The target is a bacterial YdhG-like domain-containing protein.

Target sequence (residues named without a prefix): MDISEQVEAYLVGLPEPKQADLRQVHARMLSDFPDSRLWFTDGTNEEGKVVANPNIGYGVFALTYADGSSREFYRVGMSANSSGISVYVLGLDDKTYLSRTYGAEIGKASVTGYCIKFTRLSAIDADVLHAAMSHGMTIDHTA

Starting antibody Fv (heavy chain H: and light chain L:, each numbered sequentially): VH: QVQLQQSGPELEKPGASVKISCKASGYTLDDLATNWVKQSHGKSLEWIGLIFADTGAASYNQKFRGKATLTVDKSSSTAYMDLLSLTSEDSAVYFCARRDDEDLQGYYWGSGTPVTVSS VL: DIELTQSPAIMSASPGEKVTMTCSASSSDDFLHWYQQKSGTSPKRWIYDTSNLVSGVPGRFSGSGSGNSYSLTISSVEAEDDATYYCQQKRKGLRTFGSGTKVEIK

Backbone model:
Amino acid sequence: MDISEQVEAYLVGLPEPKQADLRQVHARMLSDFPDSRLWFTDGTNEEGKVVANPNIGYGVFALTYADGSSREFYRVGMSANSSGISVYVLGLDDKTYLSRTYGAEIGKASVTGYCIKFTRLSAIDADVLHAAMSHGMTIDHTA
Amino acid sequence: QVQLQQSGPELEKPGASVKISCKASGYTLDDLATNWVKQSHGKSLEWIGLIFADTGAASYNQKFRGKATLTVDKSSSTAYMDLLSLTSEDSAVYFCARRDDEDLQGYYWGSGTPVTVSS
Amino acid sequence: DIELTQSPAIMSASPGEKVTMTCSASSSDDFLHWYQQKSGTSPKRWIYDTSNLVSGVPGRFSGSGSGNSYSLTISSVEAEDDATYYCQQKRKGLRTFGSGTKVEIK
């Protein structure tokens, strides 16, 4: 199944206004990063049981473990849940960066570690959210 | 401590464009937003927008879209605002402001750049 | 859209008096901030998230409020408090300033 089709099926299933909020964020990411890798996980295990929230992912970087092994993962992720919307900016090497840079300007959101969490897109500055997501898409992990 | 040096006063005719600069002096605030604010004589403040120095990303008050364009030169710690198609309504003092590095909820402000559009 | 109405527009006080000014928001939901601007100078952020003083702001200042109604109080005014005070609220990415309260110290 096409990843874009999986993402659309996920979005269609969300209640309003959460669906509209996620669609706006998603459309802007596709517009600005049209050649980046798109990811989707539905949060189910091999047995079809739900073990995590579904996530839309953008971009790719190498996630390296203590034993020296690595795997590919998305740079930026987005998920809806019962309390709101979570955006993950992964691959940062400073867990204080998001809160220091964006926290004072973003509006009504919880900014902790690598996660920005908010209830409604209308309660935050969507341009600041996009700036944080765009930073995650462009940082140089080998610097 | 951070100081914001704004470019000097501008006197322009209607239809012209102007570019205002805001240079930070002091250490290591390139990852912080620079905000821009308009104050017409004897009036309240209007937020124009902000720009992040490290990415160049900006957020605008919709009222100023098409009127103001924000840019940044990260290497010189300088933010810029271009005002296009000036009219007498654009006559104001324009301030830049950046987050205070000792209290991240505070801001340092430039002294302002007066722009006068003669009719 | 947010509309911030400040009251009074102008007030006078003598040193040592308590002053209170108000800011009424047409829409609630976000924290309200206060700025001080002395004549001929740039504004400064003074109080953030309704009640927290920015570093260096004297303890005689306080802020309170919720919903649609907010106040800034100076418990005992001093000559240096002669300024215009603006409230500000962020909503949907827009930063809106109130009309201002000018405090004149006699």

All structures and binding effects here are computed, so experiments might show something different.

## Round 1: H:L50A + L:R95H

H:Leu50 rests against the target's Glu105. L:Arg95 hydrogen-bonds to the Glu105 backbone and forms salt bridges with Glu105 and Asp125. The predicted effect of the swaps is strongly negative, and the starting design remains the incumbent, the best so far. No reliable pose emerges. Histidine, shorter and mostly neutral, probably cannot bridge the two acids, while alanine may leave a gap.

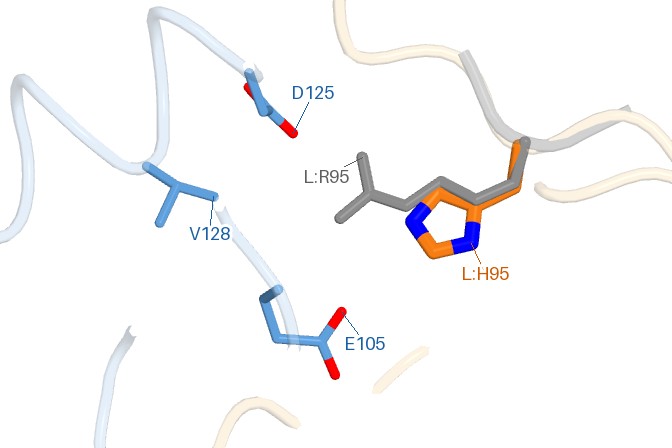
L:R95H overlaid on the earlier pose, with the old side chain gray, the new one orange, and target Glu105, Asp125 and Val128 blue. The close-ups each come from a single predicted structure, whose polar contacts are dashed; the text counts only contacts that most of the models share.

## Round 2: H:D54W + L:R95H

The same arginine swap accompanies a change at H:Asp54, which hydrogen-bonds to Tyr97. This pair is computed to be highly unfavorable and cannot be placed with confidence. Suspicion falls on the loss of L:Arg95, common to both rounds, although the bulky tryptophan may do its own harm.

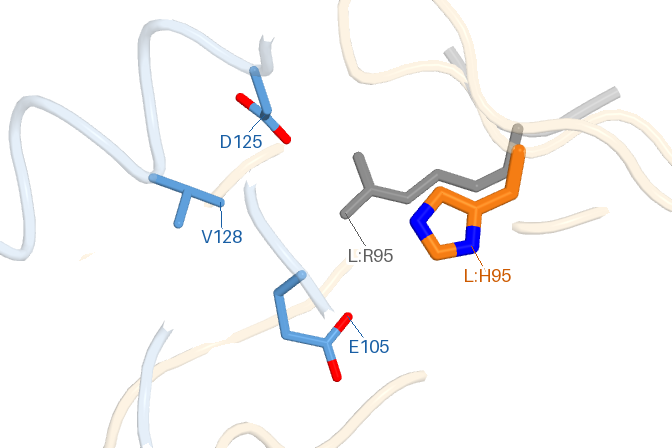
L:R95H beside target Glu105, Asp125 and Val128.

## Round 3: H:L50H + H:A57F

In CDR-H2, H:Leu50 touches Glu105 and H:Ala57 touches Ala131, both on target helices. A large negative effect is predicted, and the incumbent stays. Without a trustworthy pose the cause is uncertain, but either ring could crowd the helix it faces.

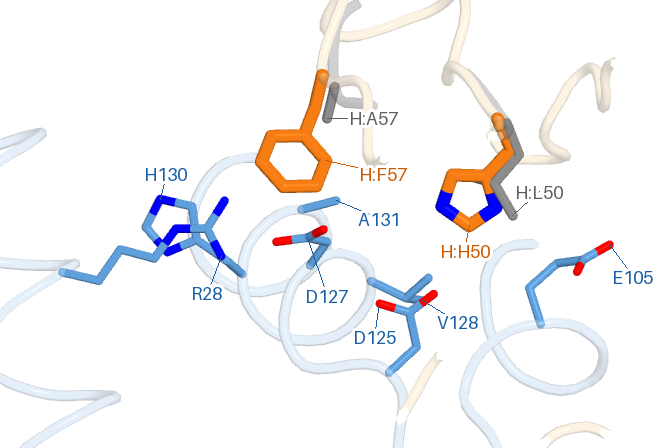
H:L50H + H:A57F overlaid on the earlier pose, near target Glu105, His130 and Ala131.

## Round 4: H:A57V + L:D30L

H:Ala57 lies against Ala131, while L:Asp30 in CDR-L1 only grazes Lys108 and Ala123. The predicted effect is strongly positive, and this variant becomes the incumbent.

H:Val57 reaches both His130 and Ala131, whereas L:Leu30 makes no lasting contact. Nearby, H:Thr55 meets Ser134, H:Asp54 trades its Tyr97 hydrogen bond for one to His135, and H:Arg65 loses its salt bridge to Asp127. Valine's compact branch plausibly fills space against the helix, though removing the light-chain charge may also contribute.

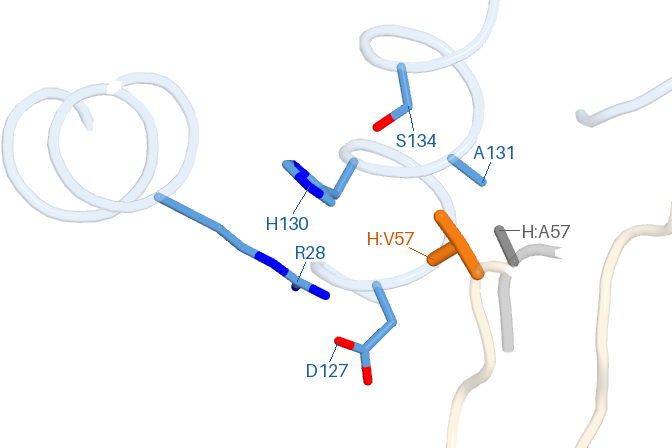
H:A57V beside target His130, Ala131 and Ser134.

## Round 5: H:L50F + H:L104M

H:Leu50 now contacts Glu105 and Val128, and H:Leu104 in CDR-H3 brushes Ala104. The swaps are computed to be very unfavorable and are dropped. No dependable pose results. Smaller, polar and aromatic replacements for H:Leu50 have all fared badly, suggesting a need for leucine's shape, though each came with another swap.

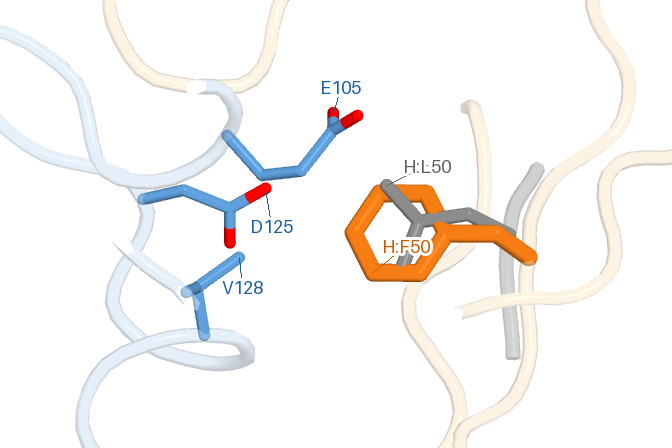
H:L50F beside target Glu105, Asp125 and Val128.

## Round 6: H:L29S + L:K90R

H:Leu29 in CDR-H1 scarcely reaches Arg100. L:Lys90 in CDR-L3 hydrogen-bonds to the Ala104 backbone and forms a salt bridge with Glu105. With a positive predicted effect, both swaps are carried forward.

H:Ser29 has no stable target partner. L:Arg90 keeps the backbone bond, while the Glu105 salt bridge passes to H:Arg99. Hydrogen bonds from H:Asn35 to Glu105 and from H:Arg99 to the Arg100 backbone disappear. The gain may reflect a better arrangement of positive charge around Glu105.

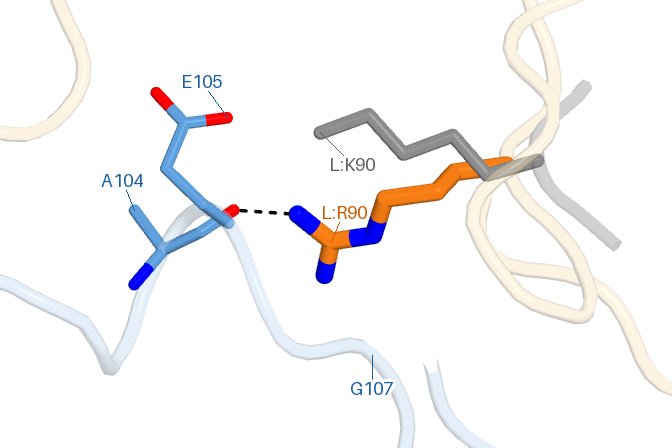
L:K90R beside target Ala104, Glu105 and Gly107.

## Round 7: L:F31E + L:K92E

L:Phe31 in CDR-L1 skims Lys108, and L:Lys92 in CDR-L3 leans on Ser122. The pair is computed to be favorable and joins the incumbent. L:Glu92 still touches Ser122, L:Glu31 makes no persistent contact, and H:Asp54 regains its bond to Tyr97. Neither glutamate forms a salt bridge, so longer-range attraction, perhaps to Lys108, is only a possible explanation.

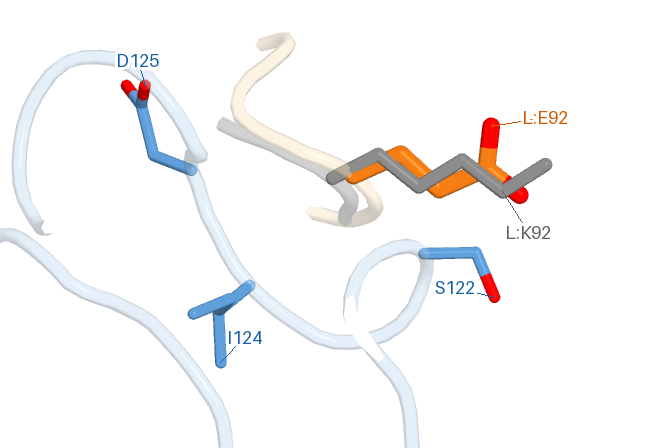
L:K92E beside target Ser122, Ile124 and Asp125.

## Round 8: H:L32I + L:G93N

H:Leu32 in CDR-H1 lightly touches Arg100 and Thr101, as L:Gly93 in CDR-L3 does Ile124 and Asp125. The predicted effect is negative, so neither swap is kept. H:Ile32 remains marginal, L:Asn93 presses against Asp125, and H:Asn35 bonds to Glu105 again. The added contacts do not explain the loss; glycine's backbone freedom or leucine's shape may matter within the loops.

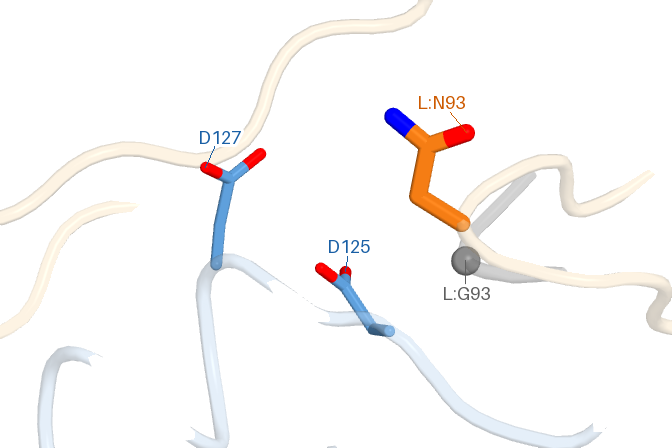
L:G93N beside target Asp125 and Asp127.

## Round 9: H:T55I + H:R99Y

H:Thr55 sits against Ser134 and His135. H:Arg99 in CDR-H3 lies along Ala104 and Glu105, bonding to the former's backbone and pairing with the latter's charge. The result is computed to be strongly unfavorable, and the incumbent stands.

H:Tyr99 retains only the packing against Ala104. H:Ile55 exchanges His135 for Ala131, and H:Val57 loses His130. Removing a positive charge beside Glu105 is a likely cost, though the altered CDR-H2 contacts may share the blame.

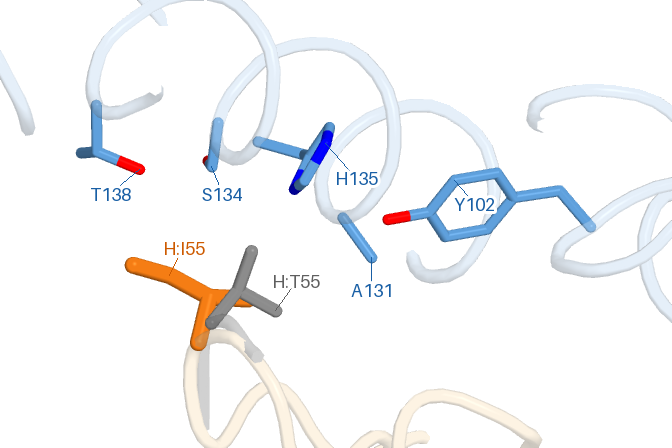
H:T55I beside target Ala131, Ser134 and His135.

## Round 10: H:L32I + H:A33V

These CDR-H1 neighbors make only glancing contacts, H:Leu32 with Arg100 and Thr101, and H:Ala33 with Glu105. Their replacement has a negative predicted effect and is discarded. H:Ile32 loses steady contact, and H:Val33 settles against Glu105. H:Arg99 moves its backbone bond from Ala104 to Arg100, and H:Asp31 loses its hydrogen bond to Tyr97. Branching close to the backbone may displace these useful neighbors.

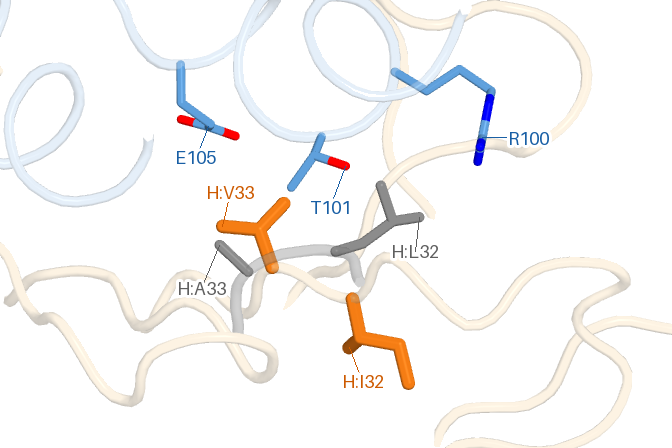
H:L32I + H:A33V beside target Arg100, Thr101 and Glu105.

## Round 11: H:A33V + L:G93N

Both swaps enlarge small residues: H:Ala33 at the edge of Glu105, and L:Gly93 just reaching Ile124 and Asp125. The combination is computed to be unfavorable and is set aside. L:Asn93 meets Asp125, but H:Val33 only grazes Thr101 and Glu105, H:Asp31 leaves Tyr97, and H:Val57 leaves His130. Every pairing of H:L32I, H:A33V and L:G93N loses ground, so no single swap explains all three results.

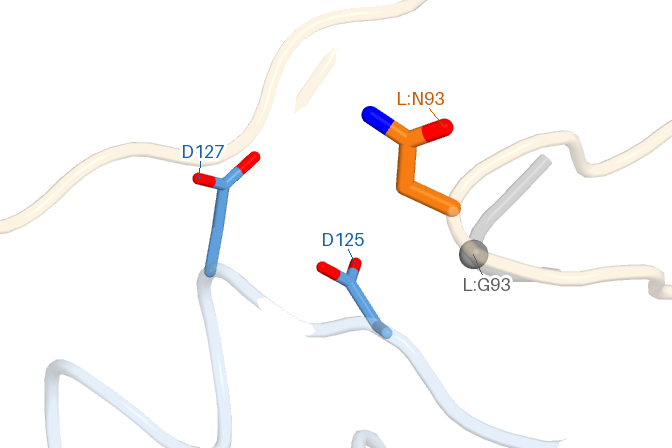
L:G93N with target Asp125 and Asp127.

## Round 12: H:D31E + H:D54Q

H:Asp31 packs against and hydrogen-bonds to Tyr97, while H:Asp54 bonds to Tyr97, Tyr102 and His135. The predicted effect is roughly neutral, leaving the incumbent in place. H:Glu31 preserves both interactions, and H:Gln54 bonds to both tyrosines while resting on His135. Hydrogen bonding may therefore matter more than charge at H:54.

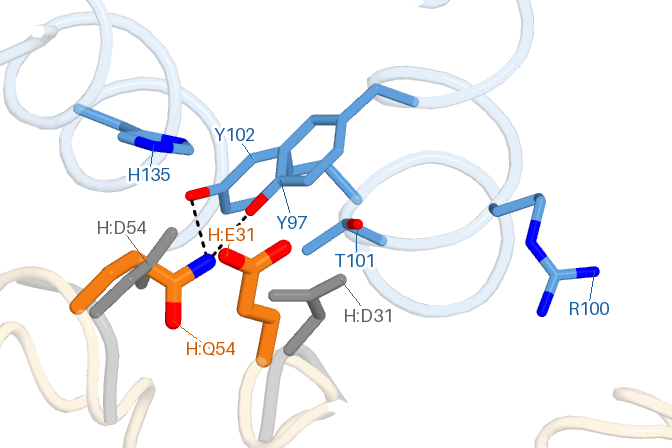
H:D31E + H:D54Q beside target Tyr97, Tyr102 and His135.

## Round 13: H:D31N + H:L104I

H:Asp31 engages Tyr97, and H:Leu104 lies against Arg100. Here the predicted effect is negative, and the incumbent holds. H:Asn31 keeps the hydrogen bond but loses the packing, while H:Ile104 merely brushes Arg100 and Ala104. Although both swaps preserve size, looser packing at either site could account for the decline.

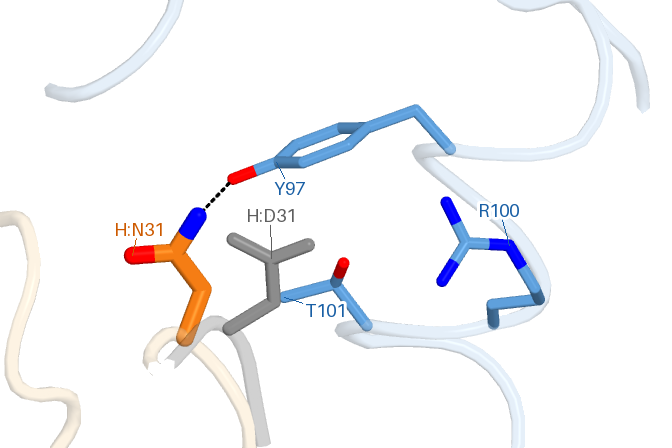
H:D31N beside target Tyr97, Arg100 and Thr101.

## Round 14: H:D31E + H:L32F

H:Asp31 bonds to Tyr97, and H:Leu32 makes faint contact with Arg100 and Thr101. Computed to be unfavorable, the pair is not adopted. H:Phe32 packs against Arg100 and Thr101, and H:Glu31 gains a salt bridge to Arg100 but lacks the Tyr97 hydrogen bond. H:Arg99 loses its Ala104 bond and Glu105 salt bridge. Since H:D31E appears tolerated in round 12, phenylalanine is the likelier cause.

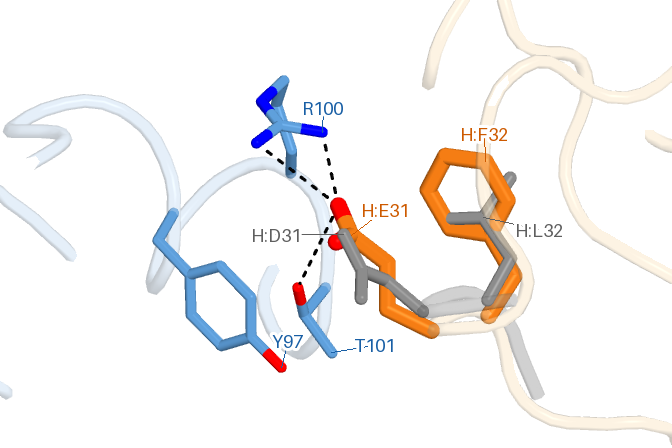
H:D31E + H:L32F beside target Tyr97, Arg100 and Thr101.

## What the predictions favor

The best design comes from round 7 and carries H:L29S + H:A57V + L:D30L + L:F31E + L:K90R + L:K92E. Relative to the start, their predicted effect is strongly positive.

Final sequence: VH: QVQLQQSGPELEKPGASVKISCKASGYTSDDLATNWVKQSHGKSLEWIGLIFADTGVASYNQKFRGKATLTVDKSSSTAYMDLLSLTSEDSAVYFCARRDDEDLQGYYWGSGTPVTVSS VL: DIELTQSPAIMSASPGEKVTMTCSASSSDLELHWYQQKSGTSPKRWIYDTSNLVSGVPGRFSGSGSGNSYSLTISSVEAEDDATYYCQQRREGLRTFGSGTKVEIK

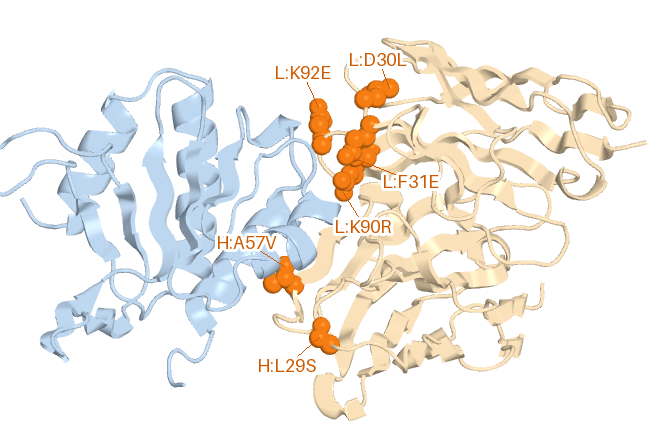
The final complex, with the target pale blue, the binder pale orange and the changed side chains as orange spheres.

The predictions favor arginines around Glu105. H:Arg99 and L:Arg95 pair with its charge, L:Arg95 also reaches Asp125, and L:Arg90 bonds to the Ala104 and Glu105 backbone. Further out, H:Arg65 pairs with Asp127 and L:Asp29 with Lys108, and glutamates at L:31 and L:92 are favored as a pair.

Along the helices, the modelled interface relies on nonpolar side chains: leucine at H:50 and H:104, a compact valine at H:57, and the unvaried H:Phe52 ring spanning Tyr102, Val128 and Ala131. Polar groups at H:31 and H:54 supply hydrogen bonds to the tyrosines, with H:Thr55 against His135 and H:Ser59 bonding to Asp125.

Because all swaps come in pairs, single-position lessons remain inferences. The predictions argue against replacing H:Leu50, H:Arg99 or L:Arg95, placing large rings at H:32, H:54 or H:57, and enlarging H:Ala33 or L:Gly93. They favor preserving the network around Glu105 and Tyr97 over adding contacts at its expense.